# An antibody Fv against an I78 family peptidase inhibitor

The target is a *Sphingomonas* protein of the peptidase inhibitor I78 family, possibly a single domain of it.

Target sequence: MMRLVTLLPLAFAAAACTPVDQAPPDAATPPSGAQCDATDVRALLGRMADAATVEEARTRAGARTVRQYVTGSALTMDFRPDRLNIETASDGTIVKVSCG

Starting Fv: VH: QVQLVQSGAEVKKPGSSVKVSCKASGGTFSLYRISWVRQAPGQGLEWMGWIFPSYGRTNYAQKFQGRVIITADESSNTAYMELNSLKSEDTAVYYCAKHGITVANKNDVILNNFFDIWGQGTMVTVSS VL: DIVLTQTPLSLPVSLGDQASISCRSSQSLQLSSGENYLHWYLQKPGQSPKLLIYKASNRFSGVPDRFSGSGSGTDFTLKISRVEAEDLGVYFCSQGLFGKPITFGAGTKLELK

A model of the two together, with the target as the first chain:
Amino acid sequence: MMRLVTLLPLAFAAAACTPVDQAPPDAATPPSGAQCDATDVRALLGRMADAATVEEARTRAGARTVRQYVTGSALTMDFRPDRLNIETASDGTIVKVSCG
Amino acid sequence: QVQLVQSGAEVKKPGSSVKVSCKASGGTFSLYRISWVRQAPGQGLEWMGWIFPSYGRTNYAQKFQGRVIITADESSNTAYMELNSLKSEDTAVYYCAKHGITVANKNDVILNNFFDIWGQGTMVTVSS
Amino acid sequence: DIVLTQTPLSLPVSLGDQASISCRSSQSLQLSSGENYLHWYLQKPGQSPKLLIYKASNRFSGVPDRFSGSGSGTDFTLKISRVEAEDLGVYFCSQGLFGKPITFGAGTKLELK
């Protein structure tokens, strides 16, 4: 139980933009869009984007994966309904969160 | 309804320090980002720095680095700005202001660098 | 630091006039999202500044629709379609790009002729 929470950061570090397994419509993985909700992540705005905070943000949003990037980065135009996007300022401060 | 109420006007001598308070009411203070902005008489606005009260994290404008200390006390919902080594050019009205958070649908939540609530201002006069 | 240049510095008007205030930035304020991080404030005599427009064109809650903001990149405009007495005061633009010091224009004083 406790180790699962601690281990999750390592998995996403290796595969920050990885879930190749998209949610099928019904059963095995969450459906598109409706799953990720960034509203509850607002309490984490202004914090440093360390591994524990990023994992907390992912969990609060109900997202399967996280894409973390610095302000001004070029991003792919793909939409991933189960992905939380975390934008940081140059000092690591979380300034924007979104789903897609 | 969020309000920011500041401490009263102060008259100081050069070389001394001033500490201005900014008490928040309404809302959830631990979620706020508070900036301090000053305005010399007849002049424009100048950003001094911000604090995130929950963790005491700060960022200061380079001009004030080393002279300004911004703190917060969550138990009293109060932010403070202390300016040391005062000079006559520090005569100004000092404002605290809350950063705005915008939510666009459930998918975009942004901590902005605009100020949606301002305190009433505190006049600090530095005279020899 | 990003410099904001407002023109004019003083704008004499009659009540009912249209007013237009320019703010030019030394660097683009537009991010890849298309959003422009330029904001407008009004400071009435003896009062604290109040937010009018955020992110170039969004009216803040309670701001009358006679106020509109436009522009992108480095060139921004605030318009008042029909000036009223309560609109008099000093207008400031401000930029709020993430990770940069917050800066303000020098102000435009809207005053009666």

Residues are numbered sequentially along each chain. Binder residues are labelled VH or VL; the others belong to the target.

The site comprises a helix carrying Arg42 and Ala43, the following loop from Leu45 to Met48, and a strand from Thr93 to Cys99, with Asp37, Thr71 and Asp91 in nearby loops. CDR-H3 runs along the strand, CDR-H2 faces the loop, and VL approaches Thr71.

Nothing here has been assayed: all structures and effects on binding are computed predictions. Each design is compared with the parent sequence, the best one so far, and its swaps are kept only if it ranks better.

## 1. VH Tyr55Trp

With VH Tyr55Trp, in CDR-H2, the design ranks about level with the parent sequence. Tyrosine rests against target Arg47 and hydrogen-bonds to it. Tryptophan loses that bond but covers both Gly46 and Arg47, so broader contact may compensate.

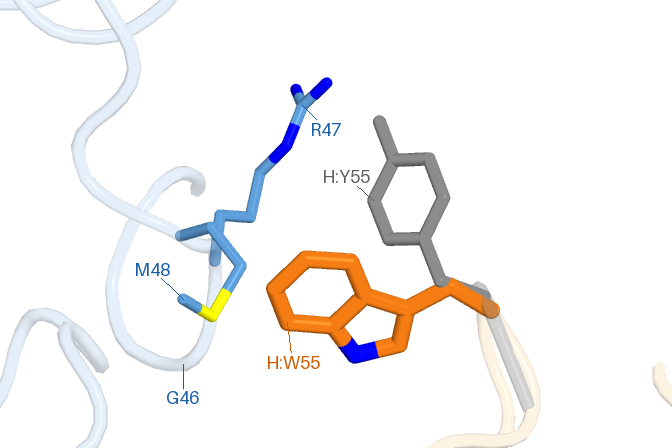
VH Tyr55Trp beside target Gly46, Arg47 and Met48, with the old side chain gray, the new one orange and target residues blue. Throughout, dashed lines are the polar contacts of just the one model drawn; a bond that most other predictions lack is treated as absent in the text.

## 2. VH Leu111Lys

The CDR-H3 swap VH Leu111Lys is expected to give a weaker binder. Leucine lies against target Leu45 while its backbone hydrogen-bonds with that of Val95. The lysine variant cannot be placed reliably, perhaps because a charge suits this nonpolar spot poorly.

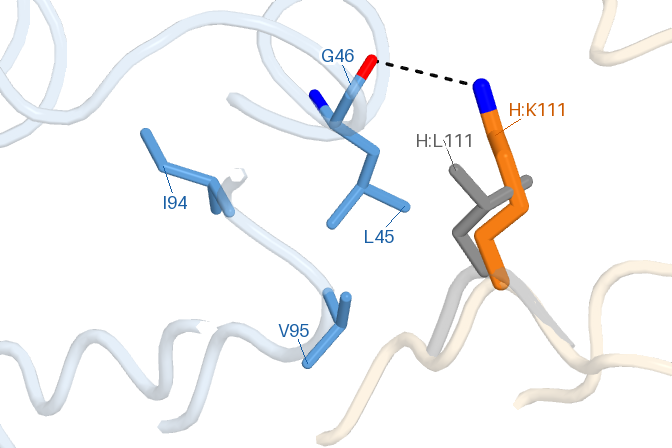
VH Leu111Lys with target Leu45, Gly46, Ile94 and Val95.

## 3. VL Leu31Phe

VL Leu31Phe, in CDR-L1, lowers predicted affinity. The leucine touches target Thr71, whereas the phenylalanine variant has no trustworthy docked structure. A rigid ring may be too bulky here.

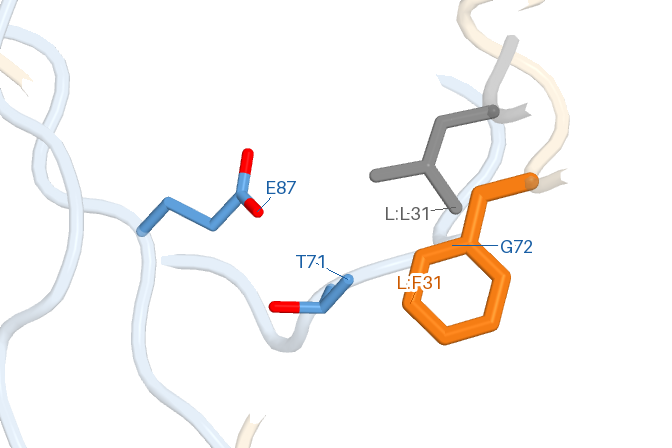
VL Leu31Phe with target Thr71, Gly72 and Glu87.

## 4. VH Leu111Ile

The design carrying VH Leu111Ile ranks worse. Its binding geometry is uncertain, so the fate of the contacts with target Leu45 and Val95 is unknown. Isoleucine matches leucine in size but branches nearer the backbone, suggesting that shape matters as well as hydrophobicity.

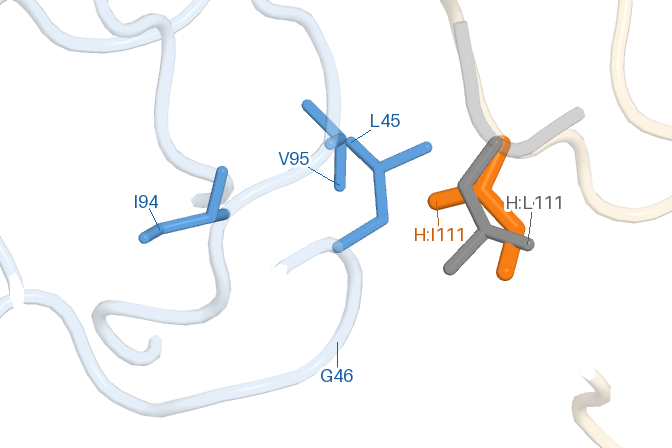
VH Leu111Ile with target Leu45, Gly46, Ile94 and Val95.

## 5. VH Leu31Phe and VL Gly99Leu

Together, VH Leu31Phe and VL Gly99Leu are expected to weaken binding. In the parent sequence, the CDR-H1 leucine meets target Ala43 and the CDR-L3 glycine grazes Ala89 and Ser90. Both swaps add bulk and no reliable complex emerges, but either could be responsible.

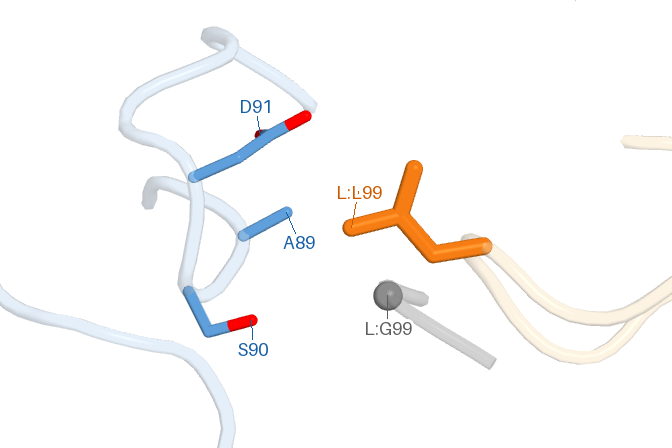
VL Gly99Leu with target Ala89, Ser90 and Asp91.

## 6. VH Arg57Lys and VH Ile110Leu

Predicted affinity falls when VH Arg57Lys accompanies VH Ile110Leu. The CDR-H2 arginine forms a salt bridge with target Asp91, hydrogen-bonds to Thr93 and the Gly46 backbone, and leans on Met48. The CDR-H3 isoleucine lies against Lys96. Lysine keeps the charge without arginine's spread of hydrogen-bond donors, but the variant's placement is doubtful and neither swap can be singled out.

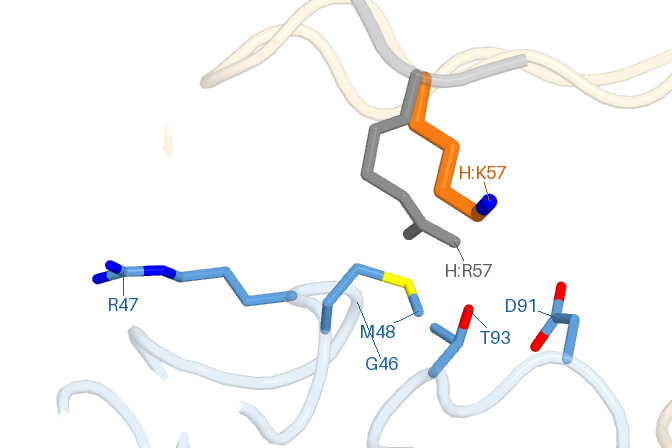
VH Arg57Lys with target Gly46, Met48, Asp91 and Thr93.

## 7. VH Leu111Phe and VL Leu31Met

Combining VH Leu111Phe with VL Leu31Met gives a design that ranks far worse. The leucines contact target Leu45 and Thr71 respectively, and their replacements yield no dependable arrangement. A tight shape requirement at VH 111 would fit designs 2 and 4, though the methionine may contribute.

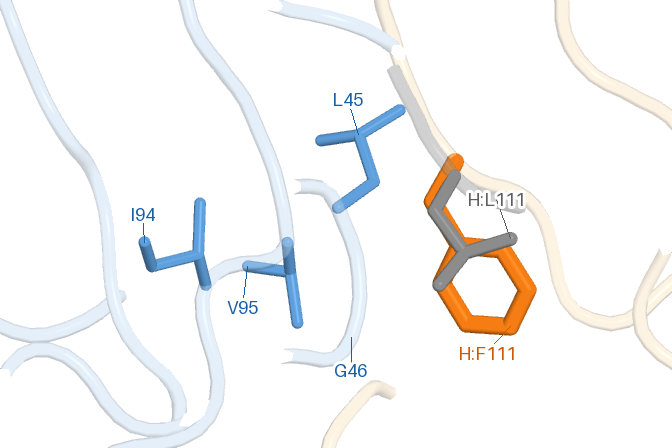
VH Leu111Phe with target Leu45, Gly46, Ile94 and Val95.

## 8. VL Leu31Gly

VL Leu31Gly leaves predicted affinity essentially unchanged. The contact with target Thr71 disappears, while VL Ser33 gains a hydrogen bond to Lys96 and VH Leu111 reaches the Val95 side chain. These gains may offset the loss. The position apparently tolerates removal of its side chain better than an aromatic ring.

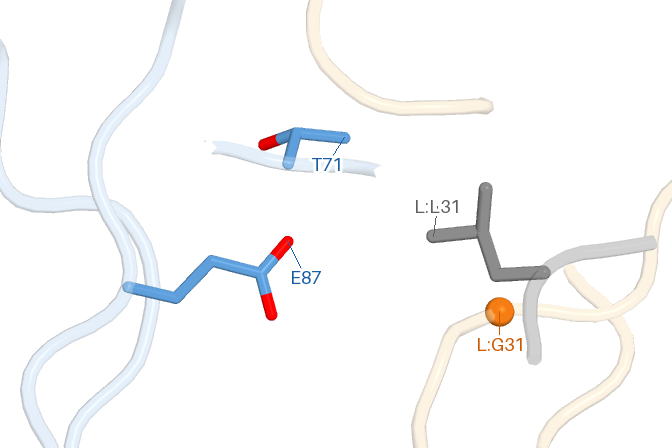
VL Leu31Gly with target Thr71 and Glu87.

## 9. VH Leu31Ala

A weaker binder is expected from VH Leu31Ala. Leucine reaches Ala43 on the target helix, and with alanine the complex becomes uncertain. A methyl group may be too short to maintain that contact, although lost reach would not explain design 5, which enlarges the same residue alongside another swap.

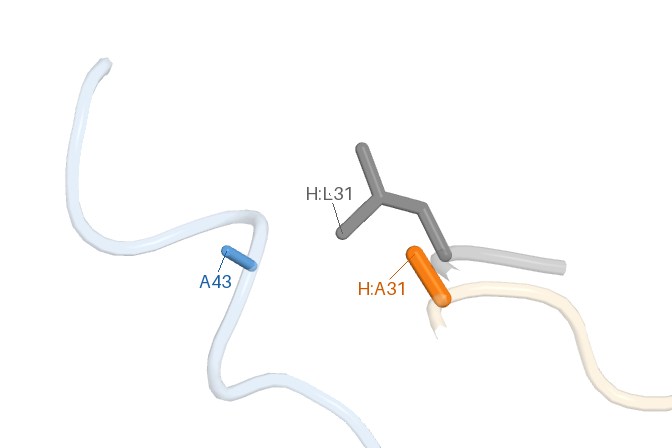
VH Leu31Ala with target Ala43.

## 10. VL Phe98Trp and VL Gly99His

The neighboring CDR-L3 swaps VL Phe98Trp and VL Gly99His rank worse than the parent sequence. Phenylalanine sits against target Thr71 and Val95, with the glycine just brushing Ala89 and Ser90. The variant lacks a convincing binding mode. Crowding is plausible, but cannot be assigned to either ring.

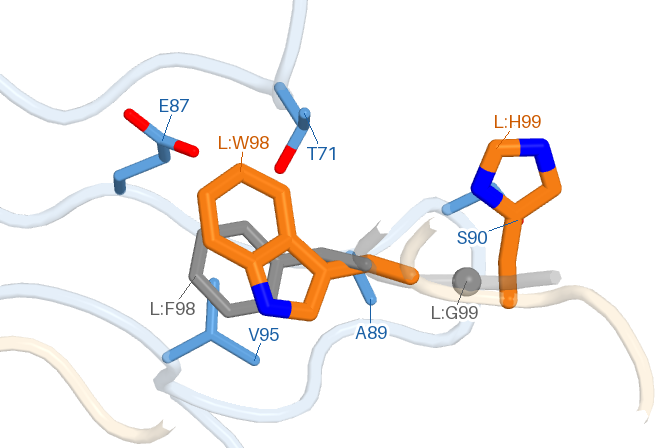
VL Phe98Trp and VL Gly99His with target Thr71, Ala89, Ser90 and Val95.

## 11. VH Tyr55Asn and VH Arg57Val

Pairing VH Tyr55Asn with VH Arg57Val reduces predicted affinity. The swaps remove the ring beside target Arg47 and the charge that pairs with Asp91, and the resulting complex is poorly defined. Two shorter side chains may leave this surface uncovered, though their separate effects are unknown.

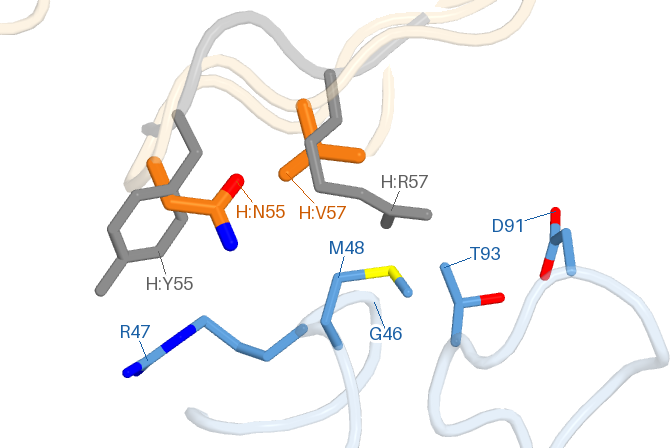
VH Tyr55Asn and VH Arg57Val with target Gly46, Arg47, Met48, Asp91 and Thr93.

## 12. VL Gly99Arg

With VL Gly99Arg alone, the design is expected to be a much weaker binder. Glycine only skims target Ala89 and Ser90, and the arginine variant finds no secure placement, despite the acidic Asp91 nearby. As may also hold in designs 5 and 10, the loop could lack room for a large side chain or need glycine's backbone flexibility.

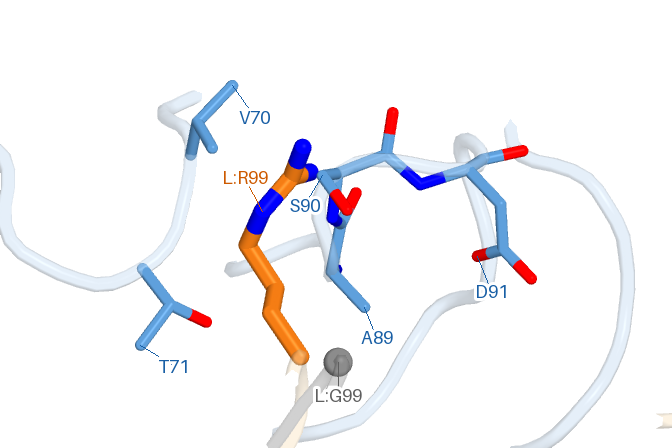
VL Gly99Arg, overlaid on the parent's pose, with target Thr71, Ala89, Ser90 and Asp91.

## 13. VH Arg57Trp

VH Arg57Trp ranks much like the parent sequence. Arginine's salt bridge and hydrogen bonds give way to an indole ring lying against target Arg47, Met48 and Thr93. Elsewhere, VH Lys106 loses its packing with Asp37 and its backbone bond with Ala38, and VH Asn107 its backbone bond with Cys99. Positive charge thus seems dispensable at VH 57 if a broad, flat group takes over, something neither lysine nor valine offers.

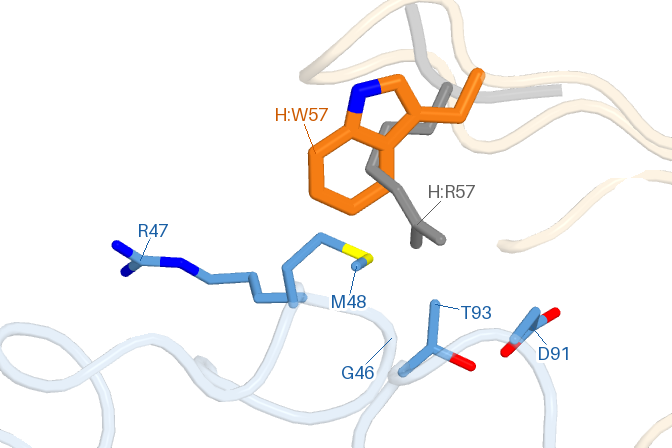
VH Arg57Trp with target Arg47, Met48, Asp91 and Thr93.

## 14. VL Phe98Arg

Predicted affinity holds about steady with VL Phe98Arg. Arginine keeps the contact with target Val95, gives up Thr71 and forms a salt bridge with Glu87, but also approaches the like-charged Lys96. In CDR-H3, VH Ile101 replaces VH Val109 against Leu45, and VH Lys106 loses its packing with Asp37. Gains and losses may roughly cancel.

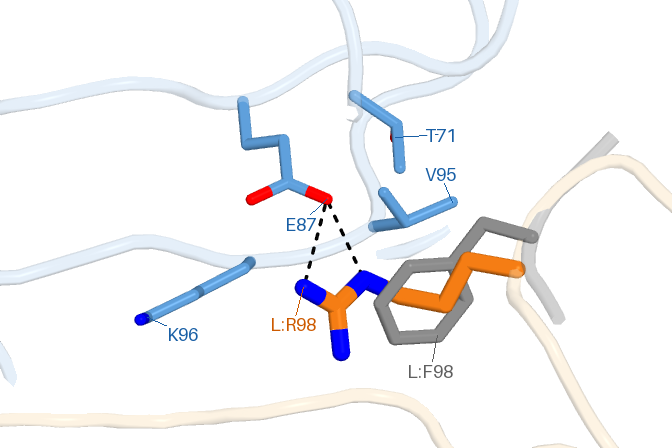
VL Phe98Arg with target Thr71, Glu87, Val95 and Lys96.

## 15. VH Tyr32Glu and VH Ile110Thr

The design with VH Tyr32Glu and VH Ile110Thr ranks far better and becomes the parent sequence. In CDR-H1, the tyrosine has no persistent contact with the target, whereas glutamate forms a salt bridge with Arg42 on the helix. Threonine preserves isoleucine's contact with Lys96 and its branching near the backbone, a shape that suits extended strands. The new charge pair is an appealing explanation, but neither swap is tested alone.

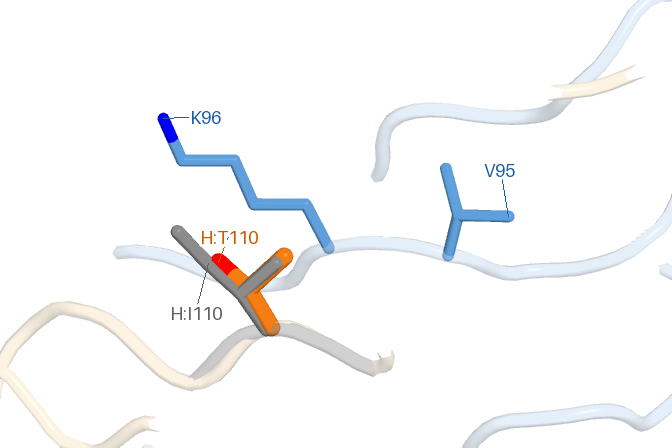
VH Ile110Thr with target Val95 and Lys96.

## 16. VH Arg33Met

Adding VH Arg33Met, in CDR-H1, raises predicted affinity, and the swap is kept. Arginine has only marginal contact with target Gly46 and Thr93, and methionine has no lasting contact. Elsewhere, VH Leu111 gains packing with Val95, VL Phe98 meets Ala89, and VL Ser32 hydrogen-bonds to the Gly72 backbone, while VL Glu35 loses its salt bridge with Lys96. Removing a charge that has no target partner may let the Fv settle more favorably.

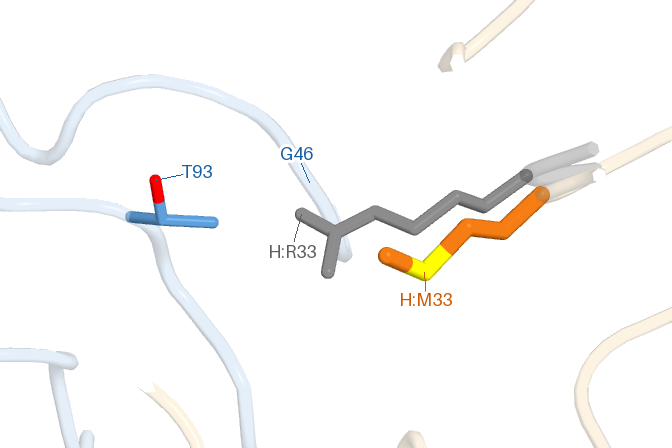
VH Arg33Met with target Gly46 and Thr93.

## 17. VH Gly100Asp

VH Gly100Asp, in CDR-H3, is expected to give a stronger binder and is carried forward. Neither glycine nor aspartate consistently touches the target. VH Ile101 loses contact with Leu45, and VH Val109 its packing with Ala38 and Val97, so the contacts do not explain the gain.

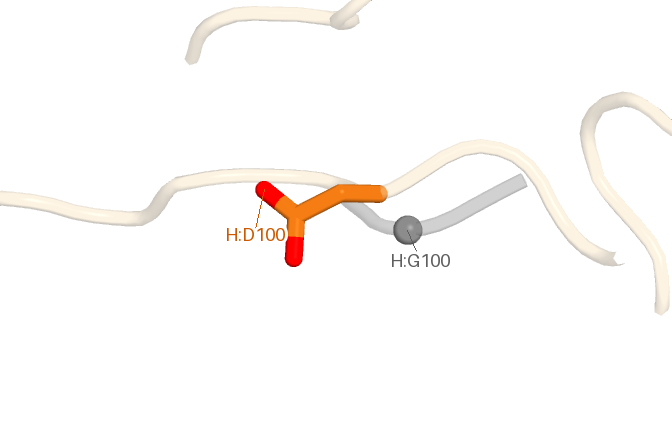
VH Gly100Asp, with no target residue close enough to be drawn.

## What this target wants from a binder

Design 17 is the best overall. It carries VH Tyr32Glu, Arg33Met, Gly100Asp and Ile110Thr, ranks far better than the starting Fv, and has a confidently predicted interface.

Final Fv: VH: QVQLVQSGAEVKKPGSSVKVSCKASGGTFSLEMISWVRQAPGQGLEWMGWIFPSYGRTNYAQKFQGRVIITADESSNTAYMELNSLKSEDTAVYYCAKHDITVANKNDVTLNNFFDIWGQGTMVTVSS VL: DIVLTQTPLSLPVSLGDQASISCRSSQSLQLSSGENYLHWYLQKPGQSPKLLIYKASNRFSGVPDRFSGSGSGTDFTLKISRVEAEDLGVYFCSQGLFGKPITFGAGTKLELK

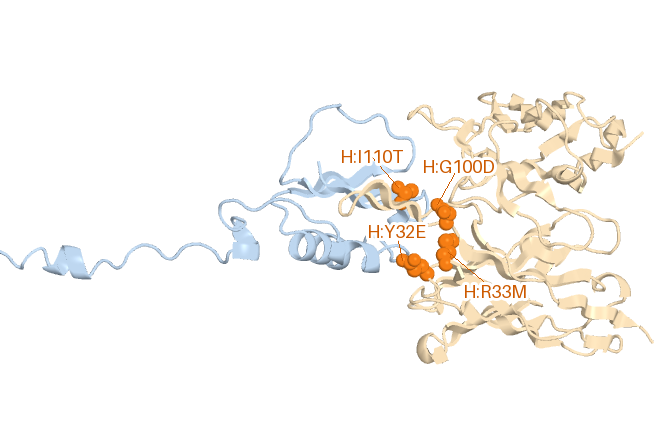
The final complex, with the target pale blue, the binder pale orange and side chains that differ from the start as orange spheres.

The predictions favor a CDR-H3 that pairs with the target strand, backbone to backbone: VH Asn107 with Cys99, VH Val109 with Val97 and VH Leu111 with Val95. Leucine is preferred at VH 111, against Leu45 and Val95, over both lysine and isoleucine.

Around this core, the best design matches the target's charges, with VH Glu32 opposite Arg42, VH Lys106 opposite Asp37 and VH Arg57 opposite Asp91. The glutamate's benefit is seen only together with VH Thr110, which lies against Lys96. The loop around Gly46 and Arg47 appears to suit broad side chains: tyrosine or tryptophan at VH 55, and arginine or tryptophan at VH 57. VL 98 accepts phenylalanine or arginine beside Val95. Methionine at VH 33 and aspartate at VH 100 are favored too, apparently through indirect effects.

The predictions argue against enlarging VL Gly99, especially to arginine, placing phenylalanine at VL 31, trimming VH Leu31 to alanine, or shortening VH 55 and VH 57 together.